The binder, an antibody Fv, covers a patch of a Salmonella fimbrial protein made of a short helical stretch, neighbouring loops and parts of strands. All structures and binding outcomes here are computed, not measured.

Target: MGGRMRIKTRMGQILIGVLMVTPAFADEPVNGGTVNFTGTVINAPCILAEDSVDMNVPLGQTTVDYLNKNTNSTPVDINIHLTNCALSGAGTDGADITKAHFRFDSSAVQDNDNSVLANTVADGAQGVGVEILTSSGEIITMGSNSTPDVPLQVTSTEQTLTFQGRMVNIATINSGAPDITPGQVATNATYVITYL

Starting binder: VH: EVQLVESGGGLVQPGGSLRLSCEASEITLSNQFMNWVRQAPGKGLEWVSIIKQAGYTDYADSVKGRFTISRDNSKNTMYLQMNSLRAEDTAVYYCARLDHRNVLDFWGQGTLVTVSS VL: QSVLTQPPSVSAAPGQKVTISCSGSSSLSGITLYSWYQQLPGTAPKLLIYDNSKRPSGIPDRFSGSKSGTSATLGITGLQTGDEADYYCGTGGGEDSYKVFGGGTKLTVL

This is the structural model for those sequences.
Amino acid sequence: MGGRMRIKTRMGQILIGVLMVTPAFADEPVNGGTVNFTGTVINAPCILAEDSVDMNVPLGQTTVDYLNKNTNSTPVDINIHLTNCALSGAGTDGADITKAHFRFDSSAVQDNDNSVLANTVADGAQGVGVEILTSSGEIITMGSNSTPDVPLQVTSTEQTLTFQGRMVNIATINSGAPDITPGQVATNATYVITYL
Amino acid sequence: EVQLVESGGGLVQPGGSLRLSCEASEITLSNQFMNWVRQAPGKGLEWVSIIKQAGYTDYADSVKGRFTISRDNSKNTMYLQMNSLRAEDTAVYYCARLDHRNVLDFWGQGTLVTVSS
Amino acid sequence: QSVLTQPPSVSAAPGQKVTISCSGSSSLSGITLYSWYQQLPGTAPKLLIYDNSKRPSGIPDRFSGSKSGTSATLGITGLQTGDEADYYCGTGGGEDSYKVFGGGTKLTVL
Repeated sequence: MGGRMRIKTRMGQILIGVLMVTPAFADEPVNGGTVNFTGTVINAPCILAEDSVDMNVPLGQTTVDYLNKNTNSTPVDINIHLTNCALSGAGTDGADITKAHFRFDSSAVQDNDNSVLANTVADGAQGVGVEILTSSGEIITMGSNSTPDVPLQVTSTEQTLTFQGRMVNIATINSGAPDITPGQVATNATYVITYL
Repeated sequence: EVQLVESGGGLVQPGGSLRLSCEASEITLSNQFMNWVRQAPGKGLEWVSIIKQAGYTDYADSVKGRFTISRDNSKNTMYLQMNSLRAEDTAVYYCARLDHRNVLDFWGQGTLVTVSS
Repeated sequence: QSVLTQPPSVSAAPGQKVTISCSGSSSLSGITLYSWYQQLPGTAPKLLIYDNSKRPSGIPDRFSGSKSGTSATLGITGLQTGDEADYYCGTGGGEDSYKVFGGGTKLTVL
């Protein structure tokens, strides 16, 4: 039995040899798991904050009576957050990037001017649609590059770009629309940003 | 094409009454926000009255209590009943639609009301 | 009360550019959207510009609009004799915005 002991004696420590560290060394892992890491590196002057990549904007409540008196509901802010901006000298020929250009698109468009999003909720509110507005209240046309550019703060690494959303009384667009009825309202749009 | 045609204008004495009509074609008026706007000879545009959905109405202060806007859906026609007429009510009266852009996008050609003794 | 102020008249030669201003009073400080109406002689008004700068279908691009603060500007380039008309500004965006018109500007094309 001495042969293996001499190898452990060469280690000079006590004790309890490396492999025979303890007779109680019979522990086996009882639980285990994997941690997976994912991410992306993009070539862009700003990053969309996580809350702006797939946003939910509550339009709140509007009464049937209010929409019978008004063409639209009170607008609600849509705040798009940019992070990790590096705009100084990032443009063509070393110029600063000073503006963002937005293009909005949707398959829910229901009007001839591509400005009104249909309510997509089955058995939801009737007679109501949704509009997206600039921060000054101008109606945004889906699928158009004519949306006004949004100024950027060149020296800021974080900034908020504000649009607005509101419900609209569809009869004021299309006289064949049904009367306004209560119910849920939901719709969607996508957007892309070009930096200038 | 949408058309709005006003009628019922004419000469009336002060204190008299007149009813204007606005008949629509190619648009159903029953759920529209419809307006009367007037223009005195040589003057600018002055908003007079609106009829909205669910019977809601509103009036300029200068005509409150004297003018009544109404709508007959079976005739696709809007009305302005004008009572206790004054010389200051002399104008061309237009009907016009308010749309979702908050602008008056369709206008009739107007009807002249003259209040003179 | 609340007033939109326009110059009473402007003039320019055919082919030139003209601008027409519209200023909101301080009592209209919530106004963010302006509209413009054209009234040709002997006719009803017609919508020319909405949402400060947008043209309805059928309005040529030589008509333009802009806003700065509480002031709006209608621009007309390549003036034609047929542009001789009265021009009225209006408002949008507020609950009672349809109740307000500017006093009108007579454009003369000399």

Numbering runs sequentially along each chain, not by an antibody scheme. The starting binder is the first running best.

## Mutant 1

Q: Would swapping the running best for heavy-chain Y56S and H100Y with light-chain L33Y improve our hit?

A: No, a large predicted setback. Serine gives up the ring that lies against target Asp65, Asn68 and Lys69, while the tyrosines add bulk near target Ile173 and Glu138. No reliable pose emerges to show which matters.

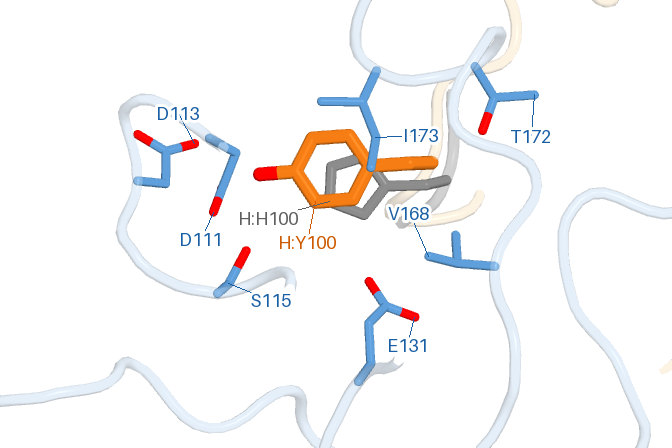
Heavy-chain H100Y on the earlier pose near target Thr172 and Ile173, with the old side chain gray, the new orange and target residues blue. These views use one predicted model apiece and draw its polar contacts as dashes; the text follows the consensus of the predictions, so the two can differ.

## Mutant 2

Q: Is binding preserved with heavy-chain Q32L, A54Q and Y56L plus light-chain L33Q?

A: No, predicted binding falls sharply. The leucine side chains cannot hydrogen-bond, so heavy-chain links to target Asp65 and the Ala171 backbone disappear. A new bond from light-chain Gln33 to the target's Gly137 backbone apparently cannot compensate.

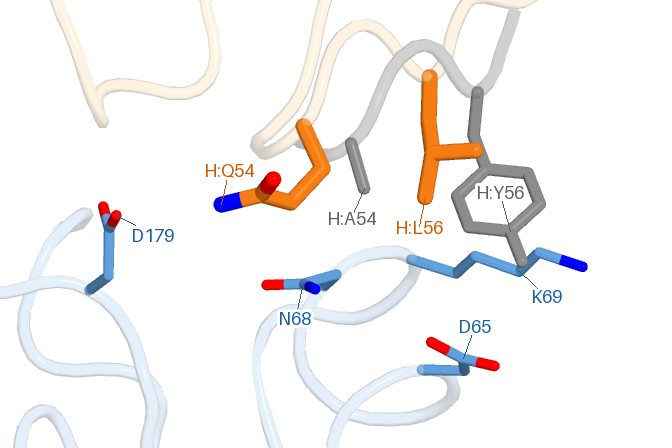
Heavy-chain Y56L and A54Q near target Asp65, Asn68 and Lys69.

## Mutant 3

Q: Can I order heavy-chain Q32N and L98Q with light-chain E95V without risking binding?

A: No, binding likely drops steeply. The replacements shorten the amide reaching target Ala171, put a polar group against Thr71 and remove the partner of Tyr66. The pose is too uncertain to separate these effects.

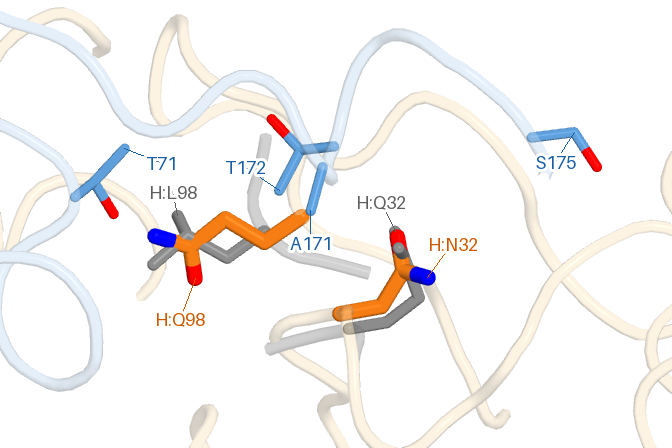
Heavy-chain Q32N and L98Q near target Thr71 and Ala171.

## Mutant 4

Q: Could you kindly tell me whether heavy-chain I27A, D99M and R101N with light-chain D51H improve affinity?

A: Yes, predicted affinity improves, and this becomes the running best. The pose shifts. In CDR-H3, heavy-chain Asp99 only grazed the target, whereas Met99 lies along target Ile173, Asn174 and Ser175, plausibly because a flexible, uncharged chain fits that loop. Heavy-chain Asn101 trades arginine's contact with target Ile139 for hydrogen bonds to Asn72, Glu131 and the Thr172 backbone.

Heavy-chain Ala27 lets go of target Ser175, and light-chain His51 rests on target Ile139 without aspartate's backbone bond. No replacement can be credited alone.

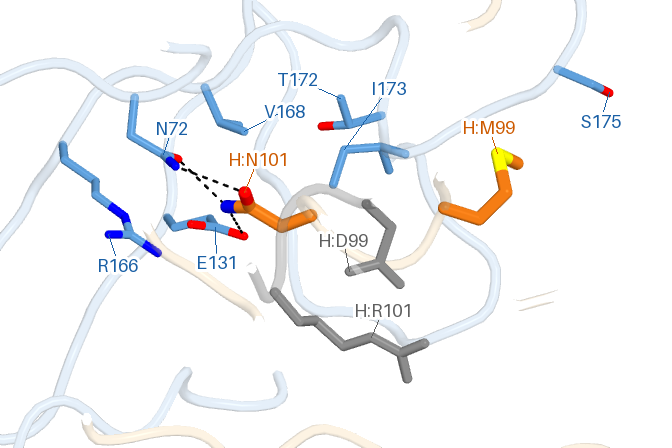
Heavy-chain R101N and D99M near target Asn72, Glu131, Thr172 and Ile173.

## Mutant 5

Q: Would adopting heavy-chain N31R and K52E with light-chain K54H and E95V improve our hit?

A: No, a major predicted setback, with no dependable pose. Heavy-chain Lys52 hydrogen-bonds to the target's Lys69 backbone, a role glutamate is ill suited to fill. Bonds from heavy-chain Asn31 to target Ala177 and Asp179, and from light-chain Lys54 to target Ser115 and Thr141, are also at stake.

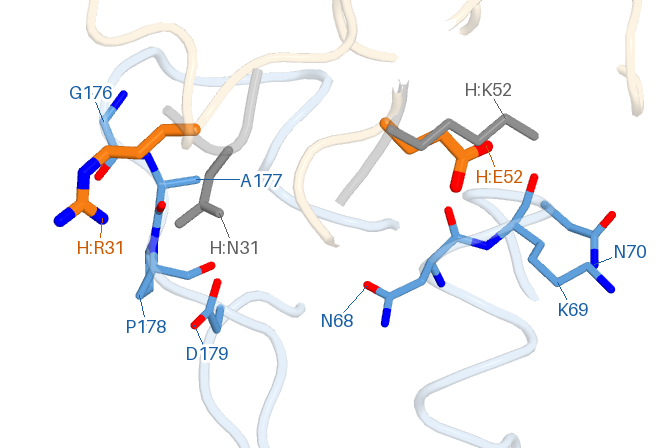
Heavy-chain N31R and K52E on the earlier pose near target Lys69, Ala177 and Asp179.

## Mutant 6

Q: Does binding survive heavy-chain N31S, Q53L and M99D?

A: No, it is predicted to be much reduced. Leucine cannot keep glutamine's hydrogen bond to target Asn169, serine has less reach toward Ala177, and aspartate removes methionine's packing. Without a trustworthy pose, these remain possible causes.

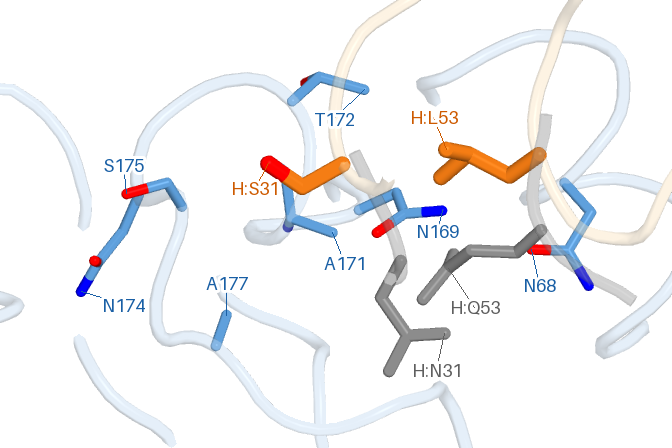
Heavy-chain Q53L and N31S near target Asn169 and Ala177.

## Mutant 7

Q: Can I safely order heavy-chain Q53T with light-chain L33V and E95R?

A: Yes, binding should improve, and these replacements join the running best. In CDR-H2, heavy-chain Thr53 keeps the hydrogen bond to target Asn169 and adds one to Asn68, suggesting that a short hydroxyl side chain suits these amides. Light-chain Val33 still touches target Glu138 and Ile139, and light-chain Arg95 still touches target Asn70. Bonds also rearrange elsewhere, so the gain belongs to the set.

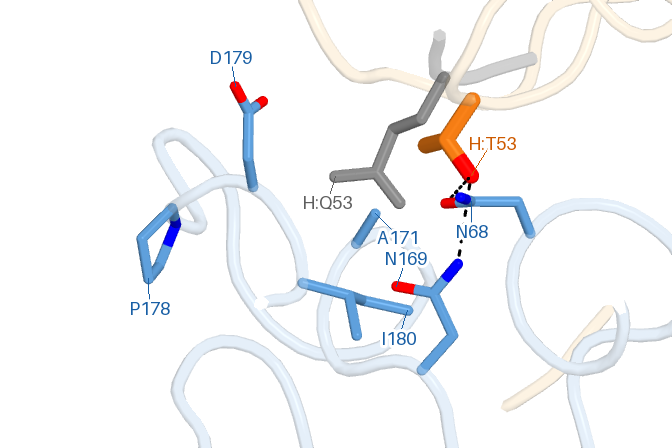
Heavy-chain Q53T near target Asn68 and Asn169.

## Mutant 8

Q: Would you tell me whether heavy-chain M99D and N102E with light-chain Y34F raise affinity?

A: No, computed affinity drops heavily, and the pose is unresolved. Acids replace the residues that grip target Thr71 and Thr172 to Ser175, an uncharged stretch that may accommodate them poorly. Light-chain Tyr34 has no stable target contact to lose.

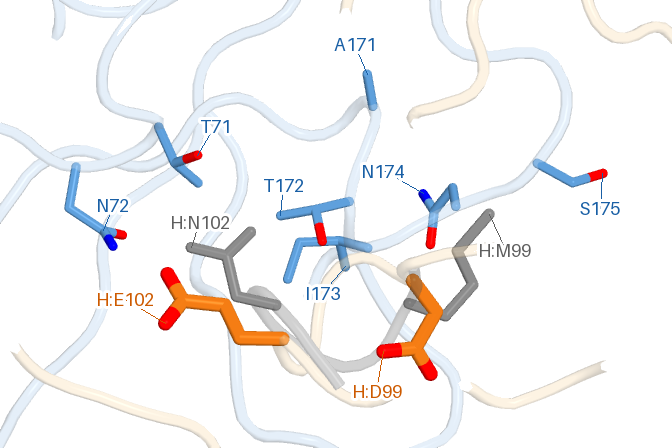
Heavy-chain N102E and M99D on the earlier pose near target Thr71, Thr172 and Ile173.

## Mutant 9

Q: Would switching to heavy-chain Q32H, A54Q and N102L with light-chain R95Y improve our hit?

A: No, a large computed setback. Leucine cannot make asparagine's side-chain bond to target Thr71, and glutamine adds bulk against Asn68. No firm pose confirms either explanation.

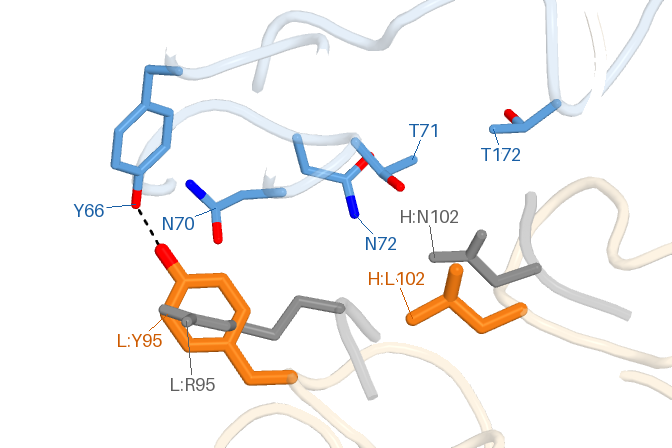
Heavy-chain N102L and light-chain R95Y near target Asn70 and Thr71.

## Mutant 10

Q: Is binding preserved with heavy-chain A54R and R97Y plus light-chain T32M and G93R?

A: No, modelled binding is far weaker. Long side chains replace small residues beside target Asn68, Gly137 and Arg166, the last bringing like charges together. Crowding or repulsion is plausible, but the pose is uncertain.

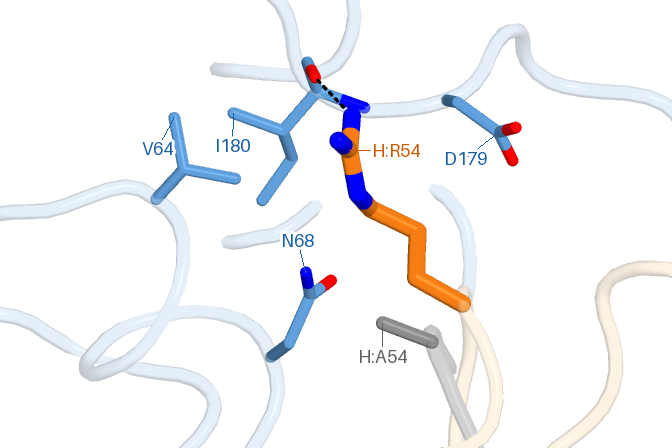
Heavy-chain A54R near target Asn68 and Asp179.

## Mutant 11

Q: Can I order heavy-chain N31I and A54L with light-chain G94V without worry?

A: No, expect a severe loss of binding. Isoleucine lacks the amide that bonds to the target backbone at Ala177 and Pro178, and the other replacements add hydrophobic bulk near polar Asn68 and Asn72. No convincing pose is found.

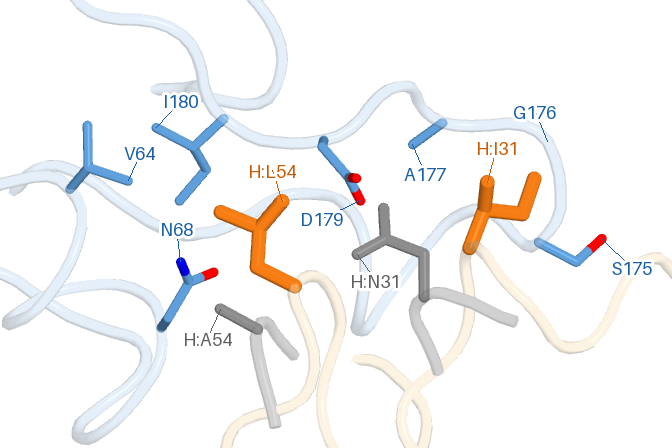
Heavy-chain N31I and A54L near target Asn68 and Ala177.

## Mutant 12

Q: Might I ask whether heavy-chain M99D, N101H and N102L with light-chain R95E improve affinity?

A: No, predicted affinity drops greatly. The pose shifts and CDR-H3 loosens. Heavy-chain Asp99 only brushes target Thr172, and the hydrogen bonds from the replaced asparagines to target Thr71, Asn72, Glu131 and Thr172 vanish. This suggests those CDR-H3 residues work together as an anchor.

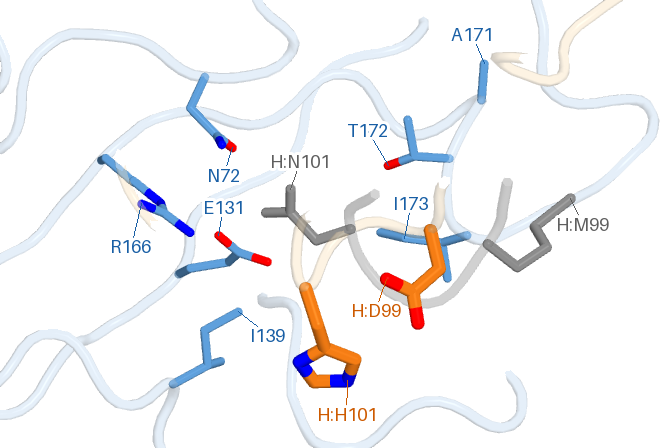
Heavy-chain N101H and M99D near target Asn72, Glu131 and Thr172.

## Mutant 13

Q: Would trading the running best for heavy-chain N31S, K52A and T53L with light-chain R95E help?

A: No, a steep predicted setback. Heavy-chain hydrogen bonds to target Asn68, Lys69, Asn169, Ala177 and Pro178 are lost. Heavy-chain Leu53 still touches target Asn68, but such packing seems a poor substitute on this polar surface.

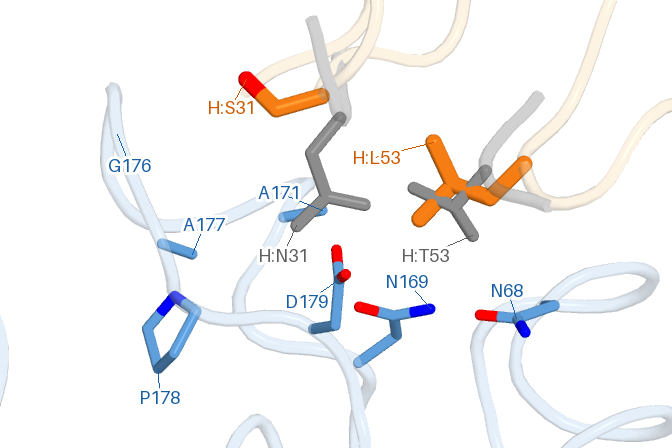
Heavy-chain T53L and N31S near target Asn68, Asn169 and Ala177.

## Mutant 14

Q: Is binding retained with heavy-chain L98P and N102I plus light-chain T32V and K54L?

A: No, it is predicted to fall a long way. Heavy-chain Ile102 loses hold of target Thr71 and Thr172. Light-chain Leu54 lacks the amine that bonded to target Asp113, Ser115 and Thr141. Both sites appear to prefer polar partners, though proline may also disturb CDR-H3.

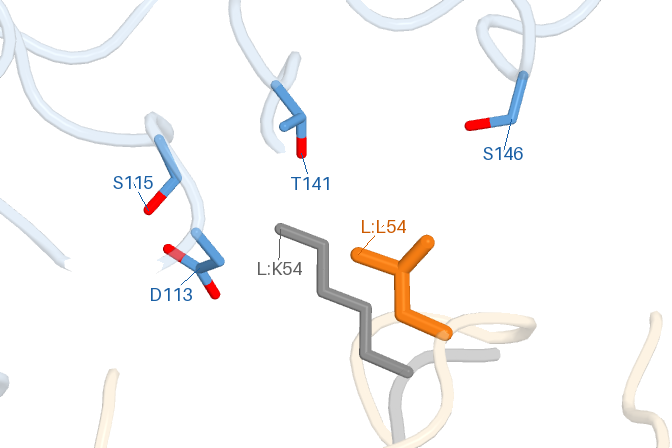
Light-chain K54L near target Asp113, Ser115 and Thr141.

## Mutant 15

Q: Can I order heavy-chain A54V with light-chain G94I and R95E and keep binding?

A: No, binding likely drops substantially. The new residues keep the same contacts with target Asn68, Asn72 and Asn70, respectively, while some packing fades elsewhere. The contacts do not explain so large a loss.

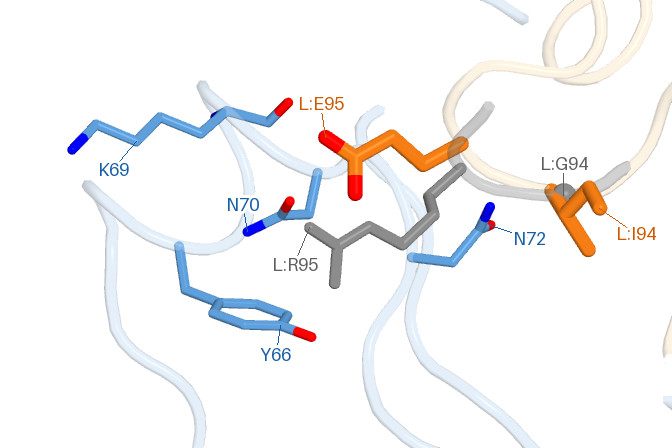
Light-chain R95E and G94I near target Asn70 and Asn72.

## Mutant 16

Q: I'd be obliged to know whether heavy-chain N101S and N102E with light-chain T32L and Y50F improve affinity.

A: No, modelled affinity drops markedly. Heavy-chain Ser101 keeps bonds to target Glu131 and Thr172 but misses Asn72, while heavy-chain Glu102 holds target Thr71 but loses Thr172. Light-chain Phe50 lacks the hydroxyl that bonded to target Asp113. These losses may add up.

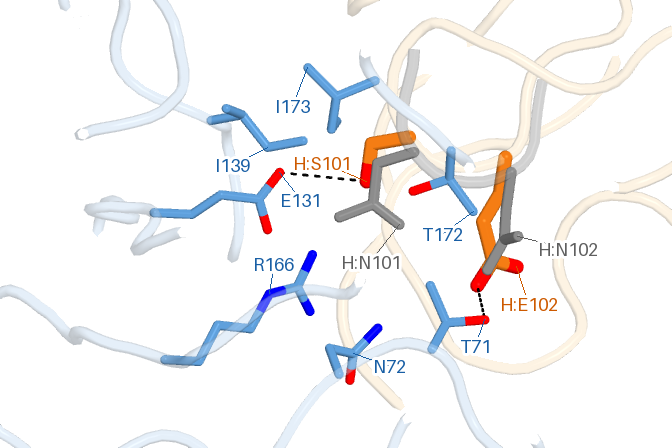
Heavy-chain N101S and N102E near target Thr71, Asn72 and Glu131.

## Mutant 17

Q: Would moving to heavy-chain M99T and N101R with light-chain G94D and R95E improve our hit?

A: No, a large predicted setback. Heavy-chain Arg101 forms a salt bridge with target Asp113 and a hydrogen bond to Ser115, but abandons Asn72, Glu131 and Thr172. Heavy-chain Thr99 seems too short to cover the target's loop. The new salt bridge apparently cannot offset the combined losses.

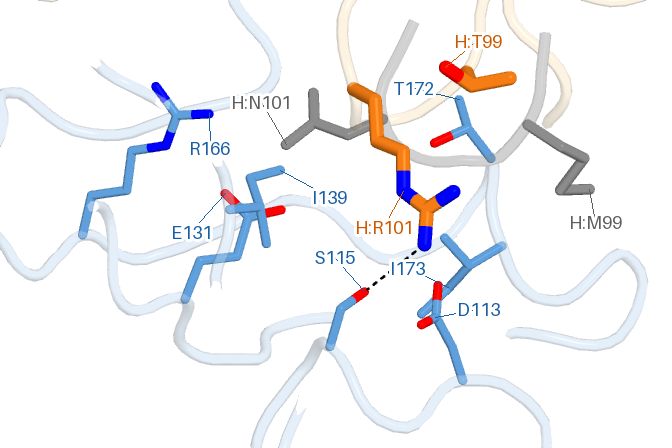
Heavy-chain N101R and M99T near target Asp113, Glu131 and Thr172.

## What this target wants

The overall best is mutant 7, carrying heavy-chain I27A, Q53T, D99M and R101N with light-chain L33V, D51H and E95R. It is predicted to bind far better than the start, with a confidently modelled interface.

Final binder: VH: EVQLVESGGGLVQPGGSLRLSCEASEATLSNQFMNWVRQAPGKGLEWVSIIKTAGYTDYADSVKGRFTISRDNSKNTMYLQMNSLRAEDTAVYYCARLMHNNVLDFWGQGTLVTVSS VL: QSVLTQPPSVSAAPGQKVTISCSGSSSLSGITVYSWYQQLPGTAPKLLIYHNSKRPSGIPDRFSGSKSGTSATLGITGLQTGDEADYYCGTGGGRDSYKVFGGGTKLTVL

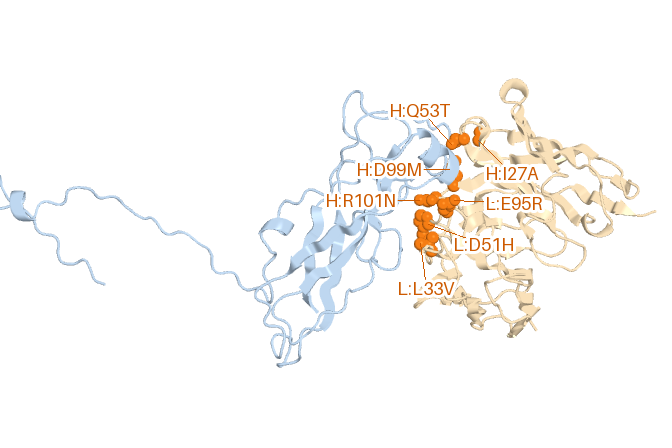
The final complex, target pale blue and binder pale orange, with side chains that differ from the start as orange spheres.

Every mutant combines replacements, so individual preferences are inferences. In CDR-H3, the predictions favor a long, uncharged heavy-chain Met99 along target Thr172 to Ser175, with compact amides at heavy-chain 101 and 102 bonding around target Thr71, Asn72, Glu131 and Thr172. Heavy-chain Asn31 supplies another amide for the target's Ala177 and Pro178 backbone.

At the target's helix, they favor heavy-chain Lys52 and Thr53 as hydrogen-bond partners, small Ala54 and aromatic Tyr56. Light-chain Tyr50 and Lys54 provide donors near target Asp113, while light-chain Val33 and His51 cover target Ile139.

The predictions disfavor acids at heavy-chain 99 and 102, hydrophobic replacements for hydrogen-bonding side chains, and extra bulk at heavy-chain 54 or the light-chain glycines 93 and 94.